The most distinctive residue of this site is a phenylalanine second from the end of the target's chain, a large aromatic ring on a loose tail otherwise rich in arginine. The target is GpW protein from Alphaproteobacteria, and the binder is a small helical protein of 92 residues. Every structure and every outcome below is a computational prediction; none comes from an assay.

Target sequence: MSISSIIQIGGEDVDINAPCDVVTALKKRLIAVASGSSELIIRMGGEEVTFSKANVTQLKSLIADYEGQCARANGKGRQGRSRRLRFI
Starting binder sequence: SSYYEMSAEEFAEYLREKMGASEEEAEIGAIFFDLFLDYLDENGLSPDEIRISLEDFVEIFLDTIKQLGELSPDELFERFVEAVLEAAAAAQ

Predicted structure:
């Protein structure tokens, strides 16, 4: 059990050892940050980082980092091309 | 044709070029698109089996984001997914 592995993303407790859960939580908050409708506060240990529209690029970089960790945790390397959705 | 299949980036481009969406709205669209694909993968659903028109998908997205600032990100995305799946079921 490690209390230090729990971070807060917008007030939601997330385990950093579950990087795919971190990605989902961050992407949902990116919606509001990118639109300027709210700020995102991330707390990890004794540190606190605030993301707003003005530094949204730093949030995107954090998401990309955890996306790499998520892919590694699932035993998958990132594919070269983006995923696609088919419409009728 | 590329009209019938899209990546998140192509969807964002479609929003800007065909729907007159702002750069910000298109960026949010790419995020929703990417989250939707994550949702399908996590729930064992195939992106090839979600039978929805591009027009309906776009309309649902644009209607959903009108509530930015009123609903939480979790609520916005849940409503988006529910609306998309409902539209897809109706098209069956």
């Amino acid at each position: 059990m490690s209390i230090s592995s729990i971070i807060q993303i917008g007030g939601e407790d997330v385990d950093i050892n579950a990087p795919c859960d971190v990605v989902t939580a961050l992407k949902k908050r990116l919606i509001a940050v990118a639109s300027g409708s709210s700020e995102l506060i991330i707390r990890m240990g004794g540190e606190e980082v605030t993301f707003s529209k003005a530094n949204v690029t730093q949030l995107k970089s954090l998401i990309a980092d955890y996306e790499g960790q998520c892919a590694r945790a699932n035993g998958k390397g990132r594919q070269g091309r983006s995923r696609r959705l088919r419409f009728i | 044709s590329s009209y019938y299949e899209m990546s998140a980036e192509e969807f964002a481009e479609y929003l800007r070029e065909k729907m007159g969406a702002s750069e910000e709205e298109a960026e949010i669209g790419a995020i929703f698109f990417d989250l939707f694909l994550d949702y399908l993968d996590e729930n064992g659903l195939s992106p090839d089996e979600i039978r929805i028109s591009l027009e309906d998908f776009v309309e649902i997205f644009l209607d959903t984001i009108k509530q930015l600032g009123e609903l939480s990100p979790d609520e916005l995305f849940e409503r988006f997914v529910e609306a998309v799946l409902e539209a897809a079921a109706a098209a069956q």

That phenylalanine is Phe87. In the starting model, the binder's first loop runs beside the target's tail: Tyr4 and Met6 pair with it backbone to backbone, and Glu5 forms salt bridges with Arg84 and Arg86. Phe33, Leu54 and Phe57 of the binder add nonpolar contact around Leu85 and Phe87. The binder's helix 2 also lies against the target's helices, where Lys27, Lys28, Leu30 and Ile31 offer a mix of positive charge and greasy surface. Each design below is compared with the running best, which at first is the starting binder.

Is this binder improved by L37Y?

Prediction: It appears not; nothing changes. Leu37, on the binder's helix 2, packs against the target's Arg83. Tyr37 keeps that contact and adds Arg84, while the binder's Asp34 and Leu35 pick up contacts with Lys27 and Thr24. The added surface may bring little because leucine already covers Arg83. The starting binder remains the running best.

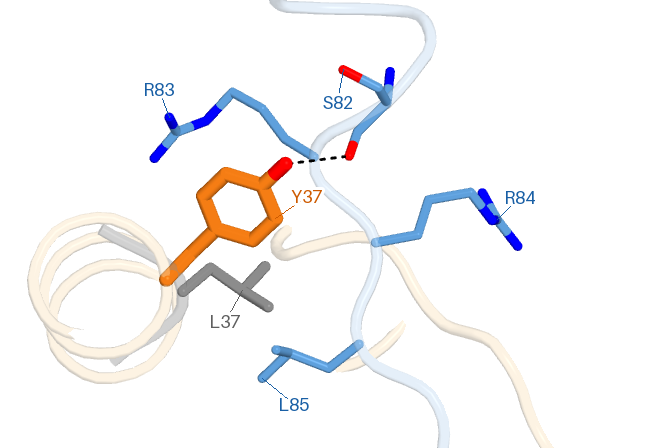
Close-up of L37Y, with the old side chain in gray, the new one in orange and the target's Ser82, Arg83, Arg84 and Leu85 in blue. In every panel, a dashed line is a polar contact in that particular model; a bond that most other predictions lack is treated as absent in the text.

Describe the change in predicted affinity resulting from Y4D.

Prediction: Predicted affinity holds steady. Tyr4 sits in the binder's first loop, where its backbone bonds to the backbone of Phe87 and its side chain packs on the same residue. Asp4 keeps both contacts, and the neighboring Tyr3 now packs on Arg86. The backbone bond does not depend on the tyrosine ring, which may be why losing the ring costs so little. The running best is unchanged.

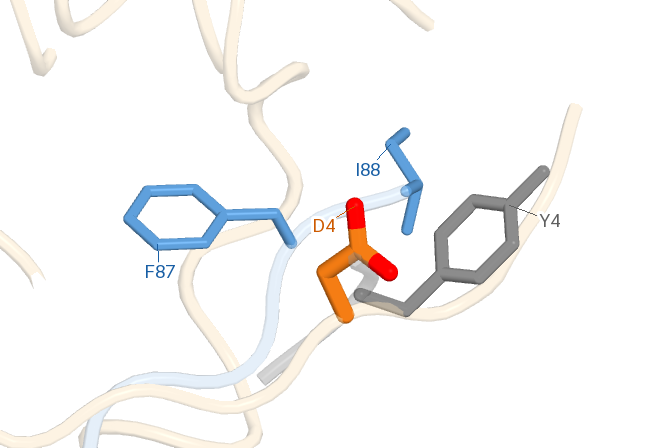
Close-up of Y4D beside the target's Phe87 and Ile88.

Say we engineer L54M into the binder. Gain, loss, or no real change in binding?

Prediction: No real change. Leu54, at the start of the binder's helix 3, packs on Phe87, and Met54 does the same. Elsewhere, the binder's Glu27 gains contact with Ala34, and Pro47 gains a backbone-to-backbone hydrogen bond with Arg86. Leucine and methionine are both nonpolar and similar in size, so the swap probably gives Phe87 much the same partner. The change is not kept.

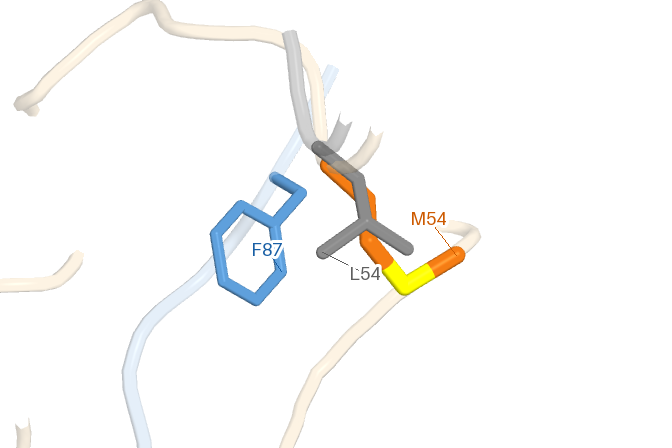
Close-up of L54M beside the target's Phe87.

Is the E42R variant predicted to bind the target more strongly?

Prediction: Yes, it appears to bind more strongly. Glu42, near the end of the binder's helix 2, does little more than graze Thr24. Arg42 forms a salt bridge with the target's Asp21 and a hydrogen bond with Thr24, and the binder's Phe77 now packs on Lys28. A positive charge plausibly suits acidic Asp21 better than a negative one does. E42R is carried forward in the new running best.

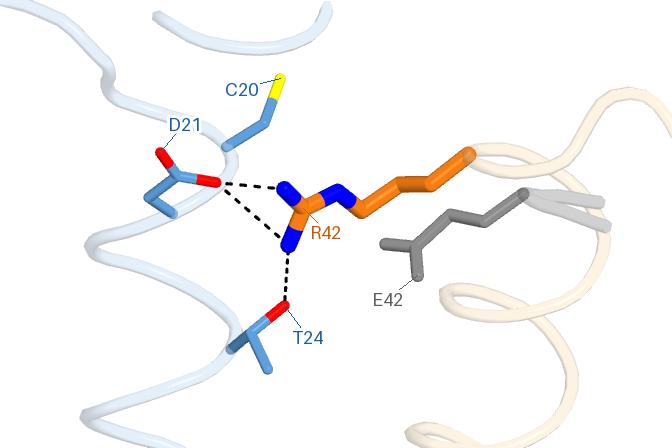
Close-up of E42R beside the target's Cys20, Asp21 and Thr24.

Is this binder improved by R51W and S53F, made together?

Prediction: It appears not; nothing changes. Both positions lie in the loop leading into the binder's helix 3. Trp51 packs on Ile88 just as Arg51 does, and Phe53 packs there too, where Ser53 makes only slight contact. Leu54 also gains a backbone-to-backbone bond with Ile88. The new aromatic surface may add little because it lands on a residue already covered. Neither change is kept, and their separate effects remain unknown.

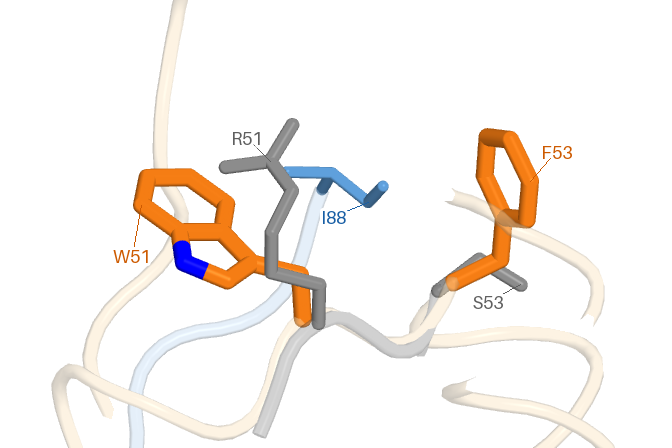
Close-up of R51W and S53F beside the target's Ile88.

Describe the change in predicted affinity resulting from Y4D, now tried with Arg42 in place.

Prediction: Predicted affinity holds steady. Asp4 again keeps the backbone bond with Phe87, though this time its side chain no longer packs there. The binder's Phe33 loses its contact with Phe87 as well, while Leu68 gains one with Ser35. The surviving backbone bond may again be what matters most at this position. The running best keeps Tyr4.

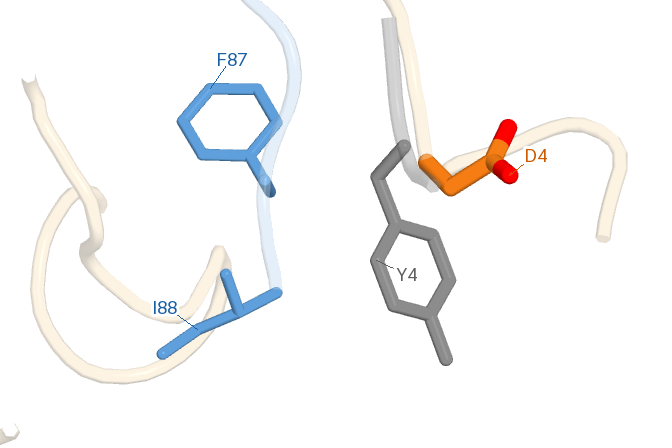
Close-up of Y4D, in the binder carrying Arg42, beside the target's Phe87 and Ile88.

Say we engineer E5D into the binder. Gain, loss, or no real change in binding?

Prediction: No real change. Glu5, in the first loop, uses its backbone to hydrogen-bond Arg84 and its side chain to form salt bridges with Arg84 and Arg86, packing on both. Asp5 keeps the backbone bond and both salt bridges but no longer packs on Arg86. The negative charge is retained, which probably accounts for the even result. Glu5 stays in the running best.

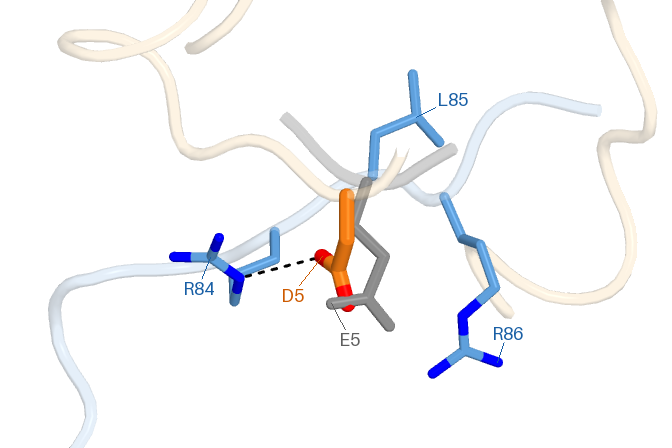
Close-up of E5D beside the target's Arg84, Leu85 and Arg86.

Is the S7Y variant predicted to bind the target more strongly?

Prediction: No, it appears to bind more weakly. Ser7, at the end of the first loop, comes only lightly against Ser82, Arg83 and Arg84. Tyr7 packs firmly on Arg84, so contact grows while the prediction drops. The contacts do not explain this; the larger side chain may simply be a poor fit. The change is dropped.

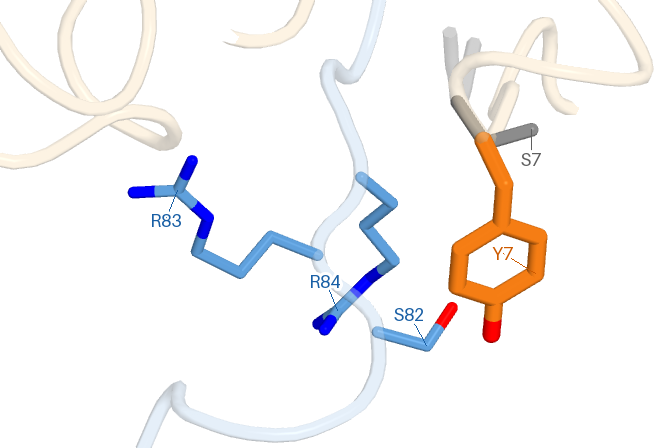
Close-up of S7Y beside the target's Ser82, Arg83 and Arg84.

Is this binder improved by P73H?

Prediction: It appears not; binding worsens, and by a large margin. Pro73, on the binder's helix 4, packs on Lys28. His73 contacts the target's Ile31 and Ala32 instead. The binder's Asp74 loses its salt bridge with Lys28, though it also moves away from the like-charged Glu12, and Glu24 loses contact with Ser35. Giving up proline's nonpolar contact with Lys28 is a likely part of the cost. Pro73 stays.

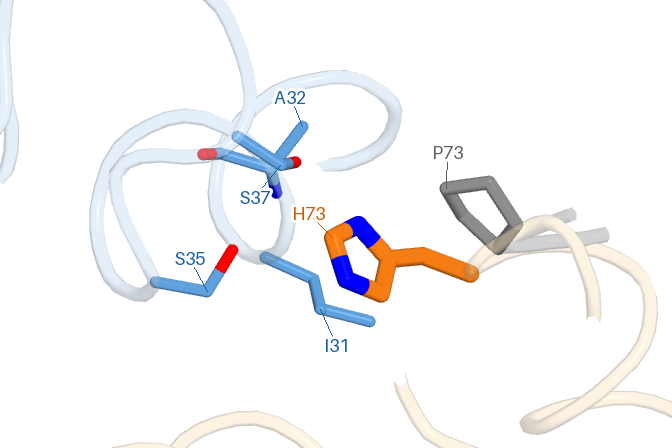
Close-up of P73H, with the old binder laid onto the new pose, beside the target's Ile31, Ala32, Ser35 and Ser37.

Describe the change in predicted affinity resulting from L68F.

Prediction: Predicted affinity falls. Leu68, in the loop before the binder's helix 4, lies lightly against Ile31 and Ser35. Phe68 packs on Ile31, Ala32 and Ser37, and the binder's Ile28 gains contact with the target's Ile31, but Phe77 leaves Lys28. More contact does not help here, perhaps because the ring is bulkier than the spot favors. The running best keeps Leu68.

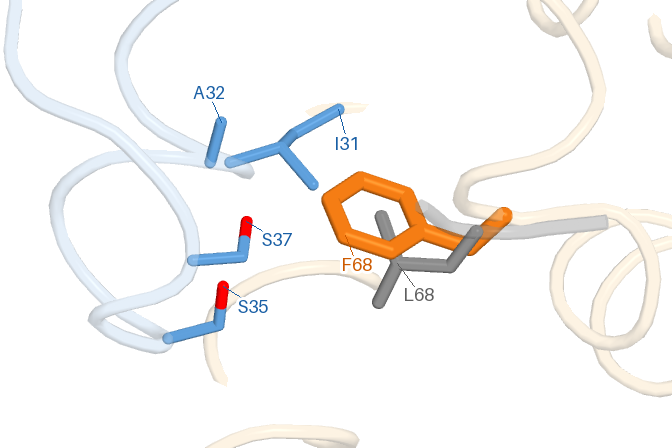
Close-up of L68F beside the target's Ile31, Ala32, Ser35 and Ser37.

Say we engineer D41W into the binder. Gain, loss, or no real change in binding?

Prediction: Gain. Asp41, next to Arg42 on helix 2, has no lasting contact with the target. Trp41 packs on Asn74 and Arg81. The binder's Leu68 settles against Ser35, while Phe77 gives up its contact with Lys28. The likely benefit is a broad aromatic surface where the binder previously offers nothing. D41W joins E42R in the new running best.

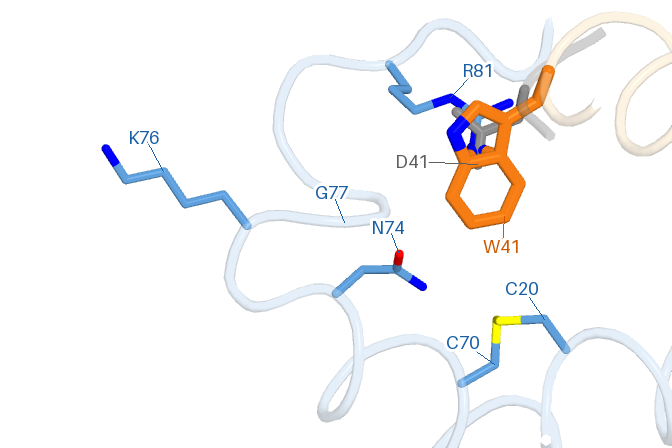
Close-up of D41W beside the target's Cys20, Cys70, Asn74, Lys76, Gly77 and Arg81.

Is the L68K variant predicted to bind the target more strongly?

Prediction: No, it appears to bind more weakly. In the running best, Leu68 packs on Ser35; Lys68 only brushes it. Trp41 gains a contact with Lys76, which does not make up the difference. A charged side chain probably serves this spot less well than a nonpolar one. Leu68 stays.

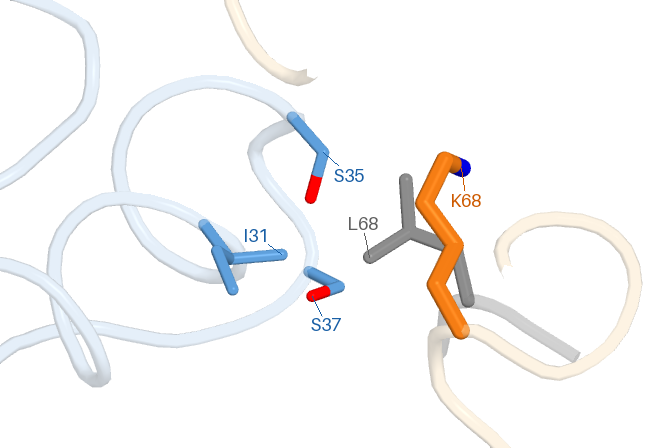
Close-up of L68K beside the target's Ile31, Ser35 and Ser37.

Is this binder improved by E5D, now tried with Trp41 and Arg42 both present?

Prediction: It appears not; nothing changes. Asp5 again keeps the backbone bond to Arg84 and the salt bridges with Arg84 and Arg86, and again stops packing on Arg86. This time the binder's Pro47 also loses contact with Leu85, and Asp48 loses its salt bridge with Arg86. The retained negative charge at position 5 may offset these losses. Glu5 stays.

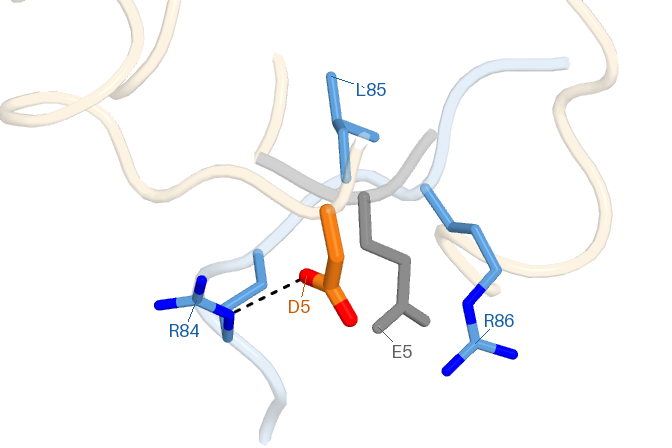
Close-up of E5D, in the binder carrying Trp41 and Arg42, beside the target's Arg84, Leu85 and Arg86.

Describe the change in predicted affinity resulting from E24Y and R51Y together.

Prediction: Predicted affinity falls steeply. Glu24, early in helix 2, packs on Ser35 and forms a salt bridge with Lys53; Tyr24 keeps only the packing. In the loop before helix 3, Arg51 packs on Ile88, while Tyr51 scarcely reaches it. Leu68 also loses Ser35, despite new contacts from Ile28 to the target's Ile31 and from Pro47's backbone to that of Arg86. Losing the negative charge near Lys53 may contribute, but the two changes cannot be separated. Neither is kept.

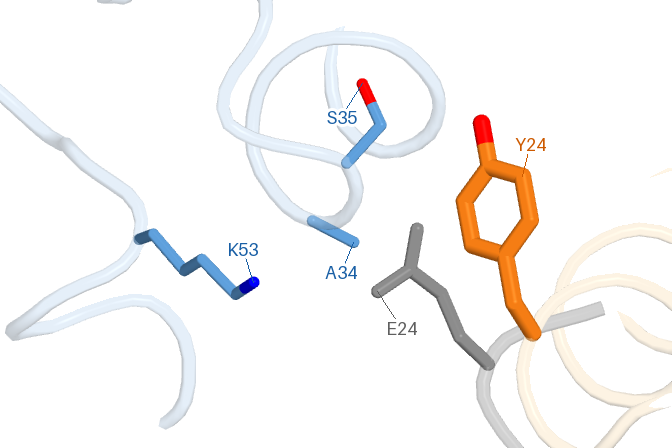
Close-up of E24Y, from the design that also carries R51Y, beside the target's Ala34, Ser35 and Lys53.

Say we engineer I31V and L54G into the binder. Gain, loss, or no real change in binding?

Prediction: Loss, and a large one. The binder's Ile31, midway along helix 2, packs on the target's Leu30 and Ile31; Val31 touches Lys27 and Ile31 instead. Leu54 packs on Phe87, where Gly54 makes only faint contact. Glu24 and Leu68 both leave Ser35, while Glu5, Ile28 and Pro47 gain contacts with Leu85, Ile31 and Arg86 respectively. Glycine's missing side chain may matter beside Phe87, but the blame cannot be divided. Both changes are dropped.

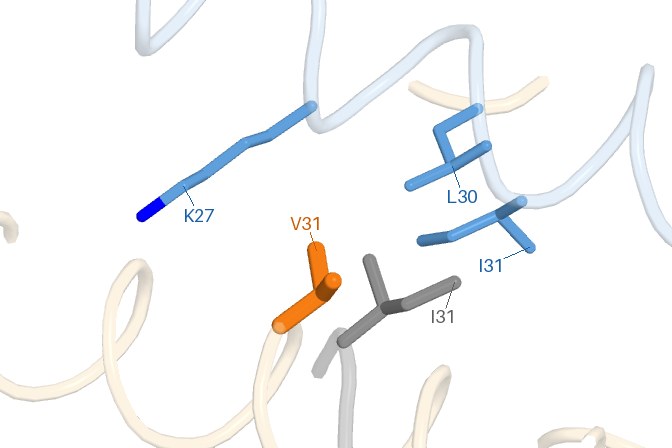
Close-up of I31V, from the design that also carries L54G, beside the target's Lys27, Leu30 and Ile31.

Is the variant with F33M and D63E predicted to bind the target more strongly?

Prediction: Yes, it appears to bind more strongly. Phe33, on helix 2, packs on Leu85 and Phe87, and Met33 touches the same pair. Residue 63, on helix 3, has no lasting contact with the target as either aspartate or glutamate. Asp34 now packs on Lys27, and Pro47 gains a backbone-to-backbone bond with Arg86. These small shifts hardly explain the gain, and the credit cannot be assigned to either change. Both are carried forward in the new running best.

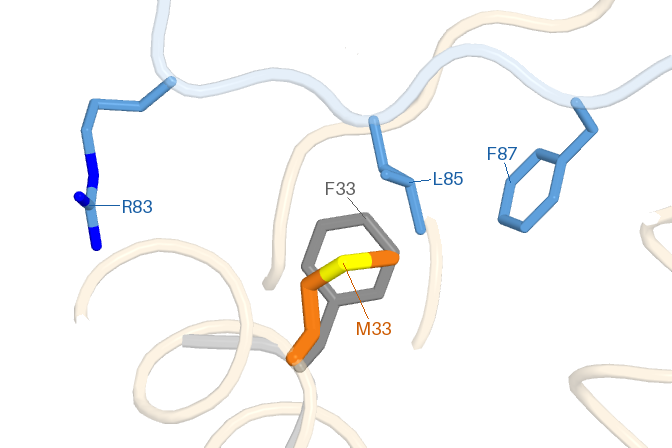
Close-up of F33M, from the design that also carries D63E, beside the target's Arg83, Leu85 and Phe87.

Is this binder improved by S53M?

Prediction: It appears not; binding worsens greatly. Ser53, in the loop before helix 3, sits lightly against Phe87 and Ile88. With Met53, the modelling does not settle on a trustworthy placement of the binder, so there are no new contacts to compare and no reason to read from them. Ser53 stays in the running best.

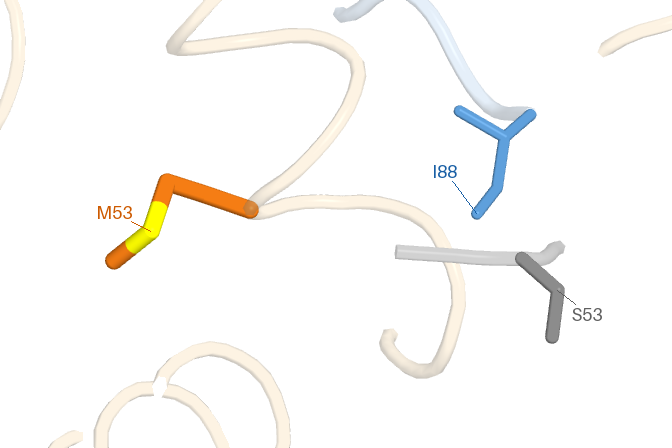
Close-up of S53M, with the variant laid onto the earlier design's pose, beside the target's Ile88.

Describe the change in predicted affinity resulting from D34S.

Prediction: Predicted affinity rises. Asp34, on helix 2, forms salt bridges with Lys27 and Arg83, but it also lies close to the target's Glu67, another negative charge. Ser34 replaces the salt bridges with hydrogen bonds to Lys27 and Arg83 and keeps the backbone bond to Arg83. The binder's Arg42 now packs on Cys20. Relief from repulsion by Glu67 may outweigh the lost salt bridges. D34S enters the running best.

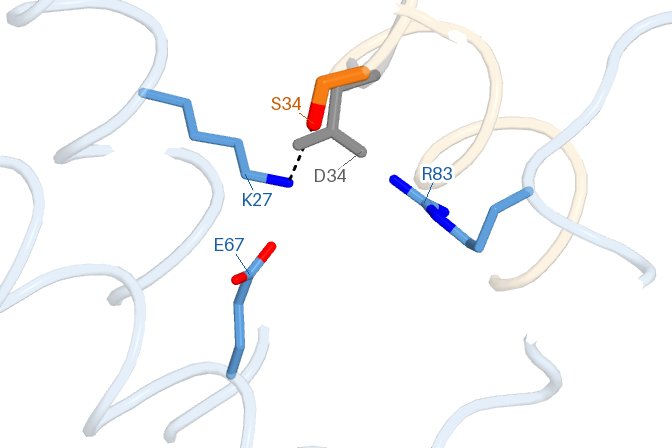
Close-up of D34S beside the target's Lys27, Glu67 and Arg83.

Say we engineer P73G into the binder. Gain, loss, or no real change in binding?

Prediction: Loss, and a large one. Pro73 packs on Lys28 and Ile31, while Gly73 hardly meets either. Asp74 gains packing on Lys28, but Arg42 loses a hydrogen bond to the backbone of Cys20. As with histidine at this position, the loss of proline's nonpolar contact with Lys28 probably contributes. Pro73 stays.

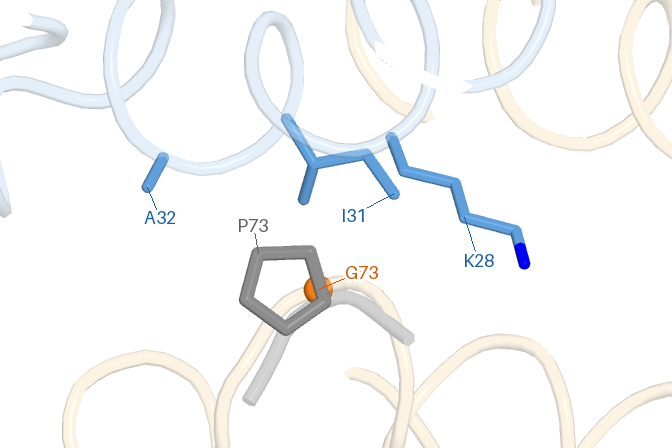
Close-up of P73G beside the target's Lys28, Ile31 and Ala32.

The overall best is therefore the starting binder with E42R, D41W, F33M, D63E and D34S, and it is predicted to bind far more strongly than the start.

Final binder sequence: SSYYEMSAEEFAEYLREKMGASEEEAEIGAIFMSLFLDYLWRNGLSPDEIRISLEDFVEIFLETIKQLGELSPDELFERFVEAVLEAAAAAQ

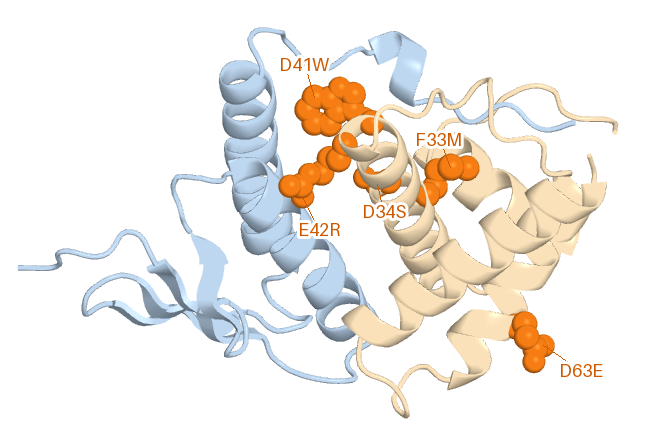
The whole final complex, with the target in pale blue, the binder in pale orange and the side chains that differ from the start shown as orange spheres.

What, then, does this target want from a binder? Along its tail, the predictions favor a first loop that pairs backbone to backbone with Leu85 and Phe87, with an acidic residue at position 5 for Arg84 and Arg86. Aspartate and glutamate serve about equally there, and position 4 tolerates either tyrosine or aspartate. Around Phe87, nonpolar side chains suit positions 33 and 54: leucine and methionine rank alike at 54, while glycine appears only in a paired design that fares far worse.

On the helical face, the predictions favor arginine at 42 to meet Asp21, tryptophan at 41 to cover Asn74 and its surroundings, and serine at 34, where hydrogen bonds to Lys27 and Arg83 avoid a negative charge near Glu67. Proline at 73 and leucine at 68 look worth keeping, since both replacements tried at each position weaken predicted binding. Glu24 is also a sensible residue to keep for Lys53, though its replacement is tested only alongside a change at 51.

What to avoid is bulk added for its own sake. Tyrosine at 7 and phenylalanine at 68 both gain contact yet lose predicted affinity, and methionine at 53 leaves no dependable model at all.